# Mutating a nanobody against Mediator subunit 11

The target is Mediator of RNA polymerase II transcription subunit 11, from Phlebobranchia.

Target sequence: MTTPVQVESVEIRVKKLEDIEKKIVSAIHSAGLTMQELSKDKPTDRNLDKHTSTFLQNLDEAETELATQINYLTQVATNHQHEGSCYSARKRAQLFHEAIAQISTQVNEMVSTCSTKPNT

Starting nanobody, numbered sequentially along the chain: QVQLVESGGGLVQPGGSLRLSCAASGISIKYAIVGWYRQAPGKQRELVARSAILSPPKYADSVKGRFTISRDNDKSTVYLQMNSLKPEDTAVYYCNIDYLSGGSLTLQESWGQGTQVTVSS

Modelled complex:
């Protein structure tokens, strides 16, 4: 028998998911600010760096915390009998985690590409 | 809680080399904007080098080709390799890091205490 997973209350789990949502919203907002800066006649490297740094870090933190929540749900489902409603929530969380991981990978590649195409 | 500790300064002859280090504790520098500034006596503090994710490192014109900024994310340490040093490079060199705290949308700025670099015969 593996080490037992401590069961968290619904209120604590909802709060953790809300915090992840806030980081995703902040990441989307920072991506928007990056695009807005790129549309200017004279975008500044300082502003681009600031918005992309904020975007990437919020996205990485959201991915990490979401992975933690998926591991919790997986362990609870394994340890707590046949909860069919828990299966659907776990699948949705896993799909979000994969989507966030793919977005993070694509953004890192885009940042590298933009870094190799200076206009001076 | 964030602390920046510079090291590697000292006295060196013209044409010599120094490597400055800035150890950042309490934060990750993986996505941070990192930089080196310097202030000579009687002068304003000026940017020497800056590194971020989006763009290539930026350098002051007076140091291009001689100085190289780099970082080691695993050690949370920023470096400035200074080659072909000139007396004009004599200054206090400051580490500067813009980082994101606690999922904030706003970067926080932190500065080191500075390390003296003196280039003279």
């Amino acid at each position: 028998m593996t080490t037992p997973v401590q069961v968290e209350s619904v209120e604590i789990r909802v709060k953790k998911l809300e915090d992840i949502e806030k980081k995703i919203v902040s990441a989307i907002h920072s991506a928007g600010l990056t695009m807005q800066e790129l549309s200017k006649d004279k975008p500044t490297d300082r502003n681009l760096d600031k918005h992309t740094s904020t975007f990437l870090q919020n996205l990485d933190e959201a991915e990490t915390e979401l992975a933690t929540q998926i591991n919790y749900l997986t362990q609870v489902a394994t340890n707590h009998q046949h909860e069919g409603s828990c299966y659907s929530a776990r699948k949705r969380a896993q799909l979000f985690h994969e989507a966030i991981a793919q977005i993070s990978t694509q953004v890192n590649e885009m940042v590298s590409t933009c870094s190799t195409k200076p206009n001076t | 809680q964030v602390q920046l500790v510079e090291s590697g300064g000292g006295l060196v002859q013209p044409g010599g080399s120094l490597r400055l280090s800035c150890a950042a504790s309490g934060i990750s520098i993986k996505y941070a904007i990192v930089g080196w500034y310097r202030q000579a006596p009687g002068k304003q503090r000026e940017l020497v080098a800056r590194s971020a994710i989006l763009s290539p490192p930026k350098y002051a014109d007076s140091v291009k080709g001689r100085f190289t900024i780099s970082r080691d994310n695993d050690k949370s340490t920023v470096y400035l390799q200074m080659n072909s040093l000139k007396p004009e490079d004599t200054a206090v060199y400051y580490c500067n890091i813009d980082y994101l705290s606690g999922g904030s949308l706003t970067l926080q700025e932190s500065w080191g205490q500075g390390t003296q670099v003196t280039v003279s015969s």

All structures here are predicted by computer, and each mutation's effect is calculated at the interface rather than measured.

## Y31→T

Q: Y31, in the nanobody's CDR1 loop, lies against target L56, Q57 and D60 and makes a backbone hydrogen bond to S53. What happens with threonine here?

A: The mutation is computed to be strongly unfavorable, and the starting design remains the parent. The mutant cannot be placed reliably on the target, so there are no new contacts to inspect. Losing the broad aromatic ring is a plausible cause.

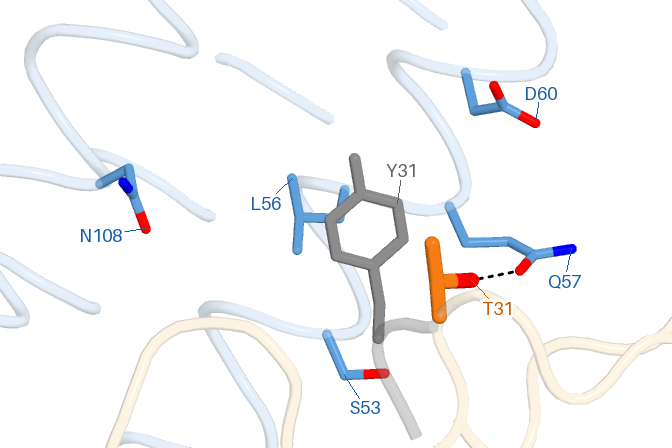
Y31→T, with the old side chain in gray, the new one in orange, and target S53, L56, Q57, D60 and N108 in blue. These views use one predicted model apiece and draw its polar contacts as dashes; only those that persist from model to model count as bonds in the text.

## S55→N

Q: S55, in the nanobody's CDR2, only grazes target D49. How does asparagine compare?

A: It is computed to be about neutral, so the parent stays. N55 hydrogen-bonds to target D45 and D49 and rests against D45, while binder R50 comes close to the similarly charged target R46. That repulsion may offset the new bonds.

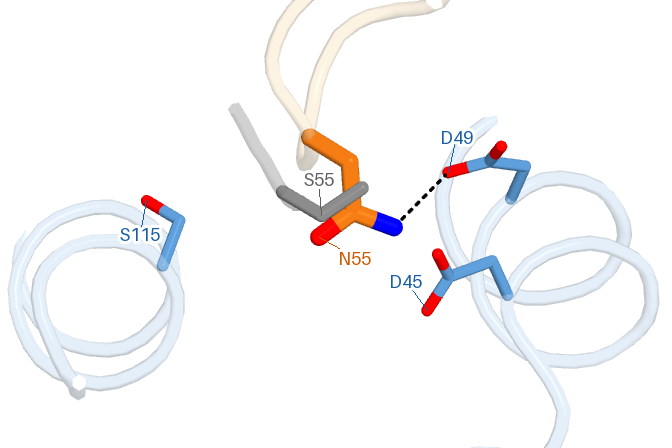
S55→N beside target D45, D49 and S115.

## L54→I

Q: Binder L54, also in CDR2, touches target T52. What does its isomer isoleucine do?

A: This change is computed to be favorable, and the mutant becomes the parent. I54 keeps target T52 and also reaches V111, while neighboring binder S55 settles against target D45 and gains a backbone hydrogen bond to D49. Branching closer to the backbone probably fits the surface between T52 and the nonpolar V111 better.

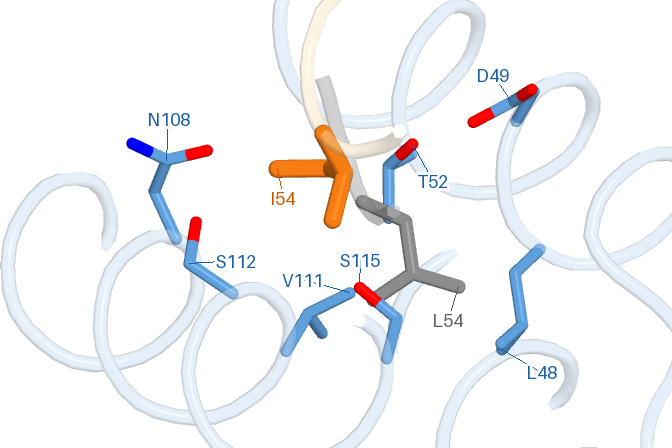
L54→I among target residues including D49, T52, V111 and S115.

## Y31→S

Q: In the new parent, binder Y31 still covers target L56, Q57 and D60. What if serine supplies a hydroxyl without the ring?

A: The result is computed to be strongly unfavorable, and tyrosine stays. S31 retains the backbone bond to target S53 and touches L56 and Q57, but not D60. Binder L100 adds a backbone hydrogen bond to target Q57, which apparently cannot make up for the surface a small side chain leaves uncovered.

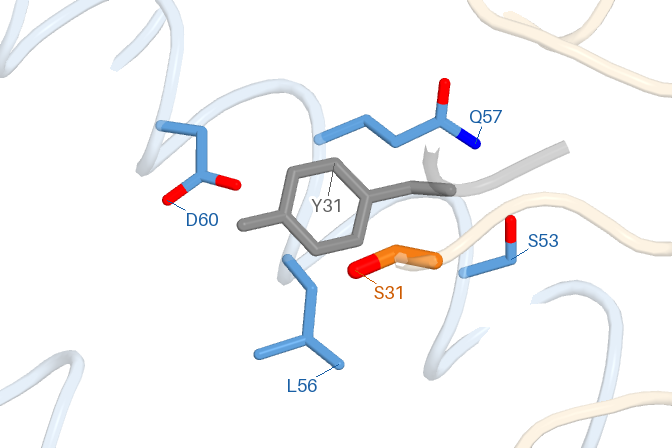
Y31→S with target S53, L56, Q57 and D60.

## Y31→K

Q: Binder Y31 meets the acidic target D60 as well as L56 and Q57. How does a positively charged lysine fare?

A: Lysine is computed to be unfavorable and is not kept. K31 forms a salt bridge with target D60, lies along L56 and D60, and makes backbone hydrogen bonds to S53 and Q57. Binder L105 also picks up target K22 and K23. A flexible chain likely packs less well here than a flat ring, even with a matching charge.

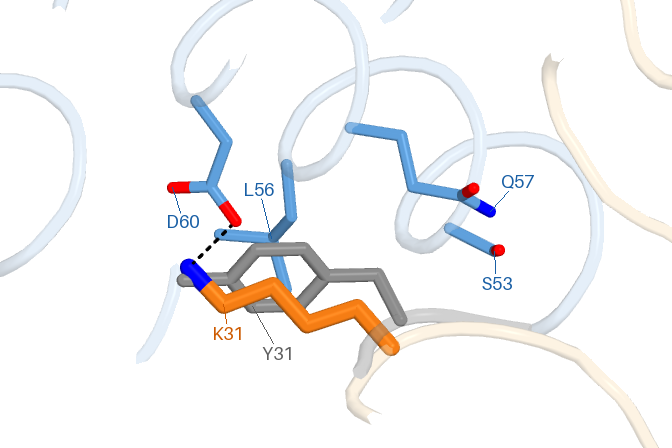
Y31→K with target S53, L56, Q57 and D60.

## Y31→D

Q: What about aspartate in place of binder Y31, facing the same target L56, Q57 and D60?

A: The parent stands, as this mutation is computed to be strongly unfavorable. D31 touches target L56 and Q57 and makes backbone hydrogen bonds to S53 and Q57, but loses D60. Aspartate is probably too short to replace the ring, and its negative charge may sit poorly near D60.

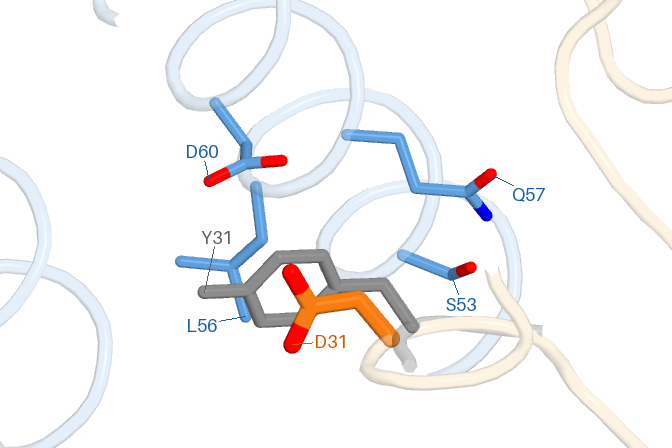
Y31→D with target S53, L56, Q57 and D60.

## L100→Y

Q: L100, in the nanobody's CDR3, rests on target T54, Q57 and N58. What does a tyrosine ring do there?

A: The swap is computed to be unfavorable, so leucine remains. Y100 contacts target K50 and T54 and leaves Q57 and N58, while binder G102 and G103 gain backbone hydrogen bonds to target E61 and N58, respectively. The ring may be too bulky for leucine's spot, forcing the loop to rearrange.

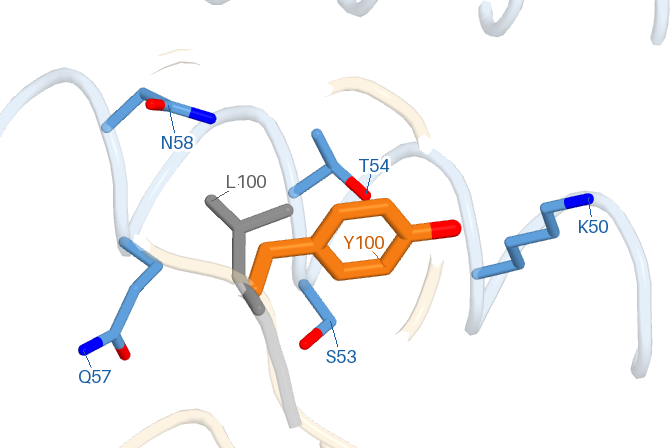
L100→Y near target K50, S53, T54, Q57 and N58.

## I33→P

Q: Binder I33, in CDR1, sits against target D49, K50 and S53. What is the effect of proline?

A: Proline is computed to be unfavorable and is set aside. P33 retains only target S53, which binder L107 stops touching. New contacts appear elsewhere, including binder I53 with target L56, but the lost packing against D49 and K50 likely matters more. Proline may also strain the backbone.

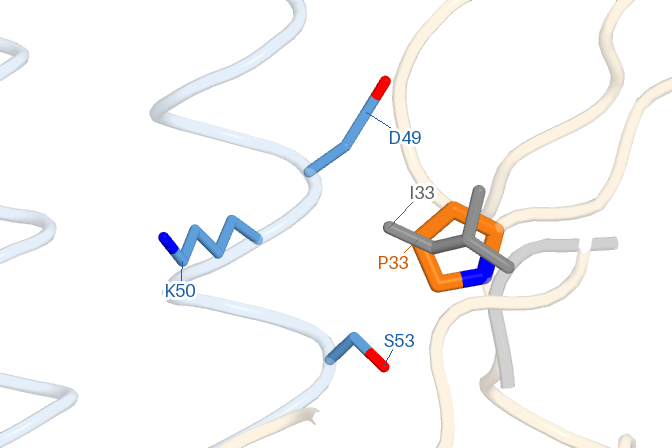
I33→P facing target D49, K50 and S53.

## S28→T

Q: Binder S28, in CDR1, makes only glancing contact with target Q57. Does threonine's extra methyl group matter?

A: The computed effect is essentially neutral, and the parent is unchanged. T28 brushes target Q57 just as lightly, suggesting that this position is too peripheral for a small change to register.

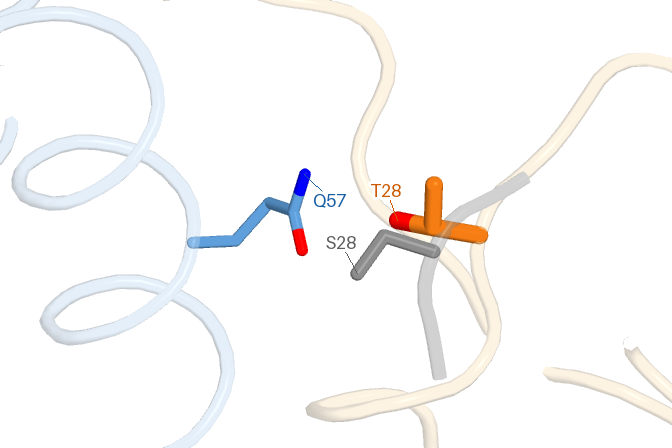
S28→T next to target Q57.

## L107→S

Q: Binder L107, in CDR3, leans on target K50 and S53. How does a small polar serine compare?

A: This mutation is computed to be unfavorable and is not carried forward. S107 hardly reaches target K50, and binder Y31 loses its packing against target Q57. Leucine probably works by covering the hydrocarbon stretch of K50, since even a charged residue offers nonpolar surface.

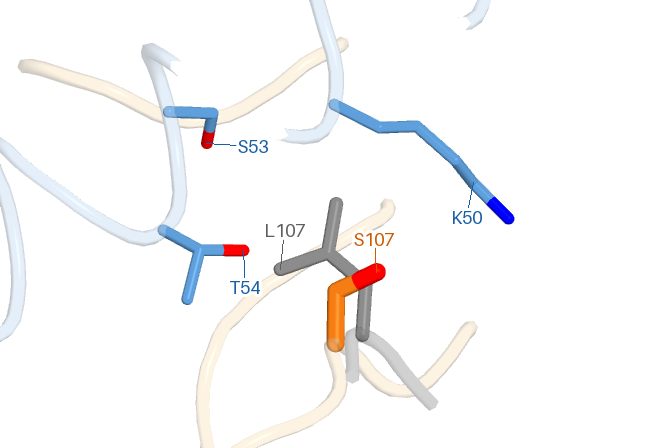
L107→S with target K50, S53 and T54.

## I33→G

Q: Glycine removes the side chain that binder I33 sets against target D49, K50 and S53. What follows?

A: Its removal is computed to be strongly unfavorable, so isoleucine stays. G33 only skims target S53, binder L107 loses S53, and binder K58 loses its salt bridge with target D45. Glycine fares worse than proline, which fits a need for nonpolar bulk here.

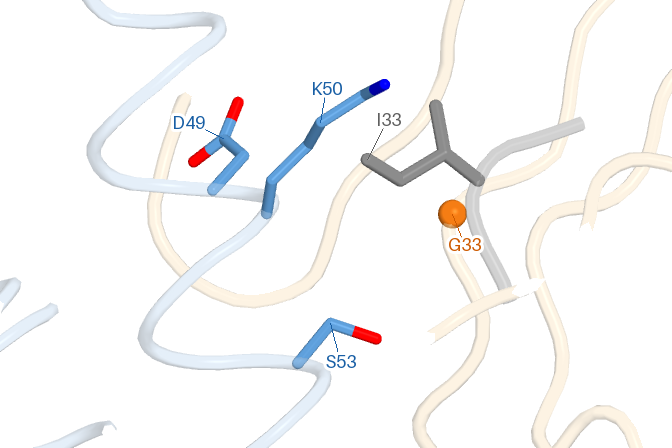
I33→G facing target D49, K50 and S53.

## D98→E

Q: Binder D98, in CDR3, has no consistent contact with the target. What changes with glutamate, one methylene longer?

A: Glutamate is computed to be favorable and joins I54 in the parent. E98 forms a salt bridge with target R46, although the one between binder K58 and target D45 disappears. The added length seems to bring the negative charge within reach of the arginine.

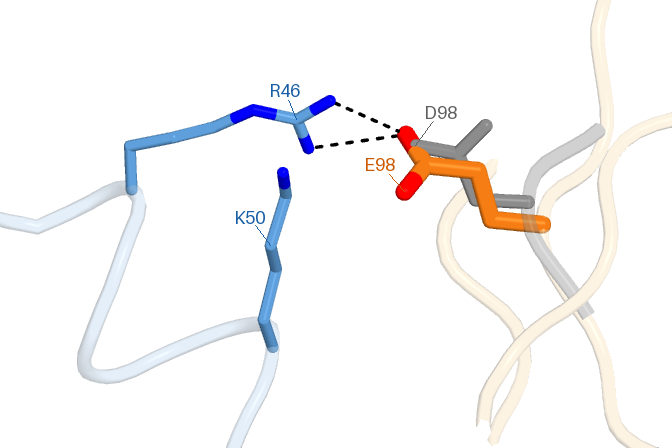
D98→E near target R46 and K50.

## Y31→Q

Q: Binder Y31 continues to lie across target L56, Q57 and D60. How does a long, uncharged glutamine do?

A: It is computed to be unfavorable, and the parent keeps tyrosine. Q31 makes backbone hydrogen bonds to target S53 and Q57 and touches L56 and Q57, but not D60. Like lysine, it costs less than the short replacements, perhaps because a longer chain recovers part of the ring's coverage.

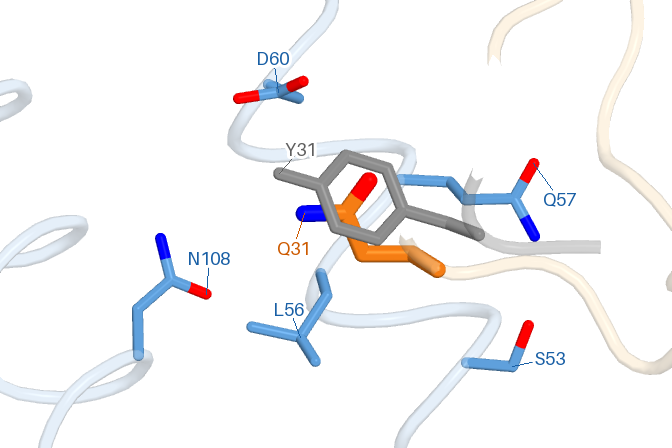
Y31→Q with target S53, L56, Q57, D60 and N108.

## G103→Y

Q: Binder G103, in CDR3, is just within reach of target K23. What comes of giving it a tyrosine side chain?

A: The mutation is computed to make little difference and is not adopted. Y103 lies against target K22 and K23 and makes a backbone hydrogen bond to S26, while binder L107 gains target T54. The contacts alone do not explain why nothing improves.

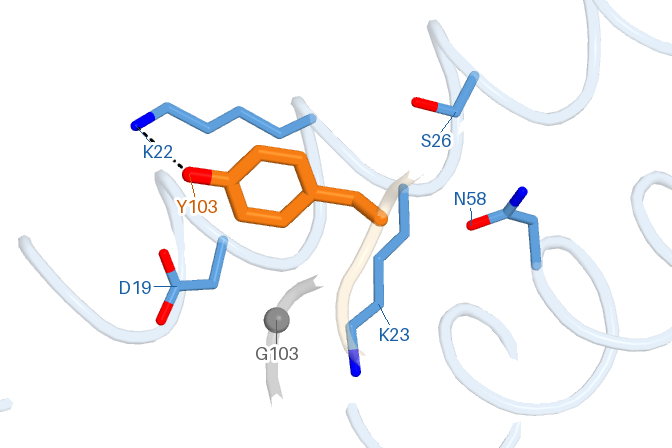
G103→Y, with the old binder overlaid on the new pose, near target D19, K22, K23, S26 and N58.

## S55→R

Q: Binder S55 now touches target D45 and hydrogen-bonds to D49 through both backbone and side chain. How does arginine fare beside these acids?

A: Arginine is computed to be unfavorable, leaving serine in place. R55 forms salt bridges with target D45 and D49, contacts L48 and hydrogen-bonds to S115. However, serine's hydrogen bonds to D49 are gone, as is the backbone bond from binder I53 to target S115. The bulky side chain may disturb the loop's close fit by more than charge pairing repays.

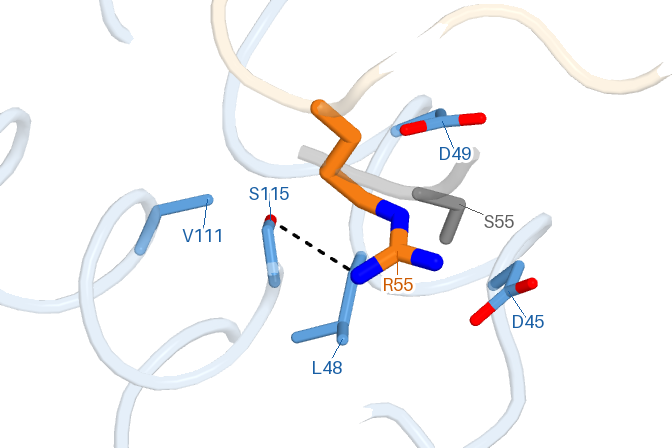
S55→R among target D45, L48, D49, V111 and S115.

## L100→V

Q: In the current parent, binder L100 contacts target Q57 and N58, with a backbone hydrogen bond to Q57. What does the shorter valine do?

A: Valine is computed to be favorable, making this mutant the parent. V100 sits against target T54 and Q57, giving up N58 and the backbone bond. Together with the tyrosine result, this suggests that a compact side chain lets CDR3 settle better against the helix.

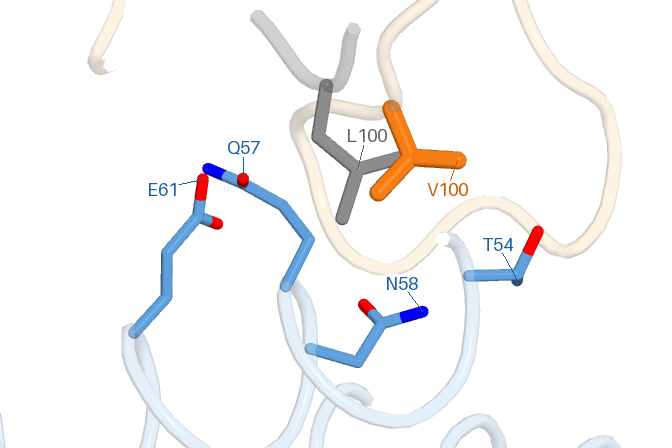
L100→V beside target T54, Q57, N58 and E61.

## L54→I + D98→E + L100→V

The best design carries these three mutations. Relative to the start, the combination is computed to be strongly favorable, and its interface is predicted with confidence.

Final sequence: QVQLVESGGGLVQPGGSLRLSCAASGISIKYAIVGWYRQAPGKQRELVARSAIISPPKYADSVKGRFTISRDNDKSTVYLQMNSLKPEDTAVYYCNIEYVSGGSLTLQESWGQGTQVTVSS

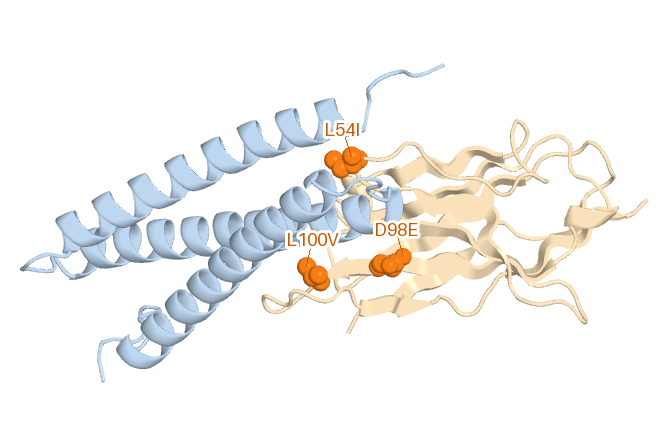
The whole final complex, with the target in pale blue, the binder in pale orange and the side chains from L54→I + D98→E + L100→V as orange spheres.

## What this target wants from a binder

The predictions favor well-fitted packing along the target's helices. Binder Y31 covers target L56, Q57 and D60 and outperforms every replacement tried, although no other aromatic is tested. Binder I33 and L107 supply nonpolar bulk around target K50. Shape also counts: isoleucine is favored at binder position 54, against target T52 and V111, and valine at binder position 100, against target T54 and Q57.

Among polar contacts, the predictions favor glutamate at binder position 98, long enough to pair with target R46. A small hydrogen-bonding residue suits binder position 55, beside target D45 and D49, where serine suffices and asparagine does about as well in the starting design.

The changes to avoid in the binder, by these predictions, are short polar residues at 31, glycine or proline at 33, serine at 107, arginine at 55 and tyrosine at 100. Extra contacts do not guarantee stronger predicted binding: binder K31 and R55 both add salt bridges, yet each is computed to be unfavorable.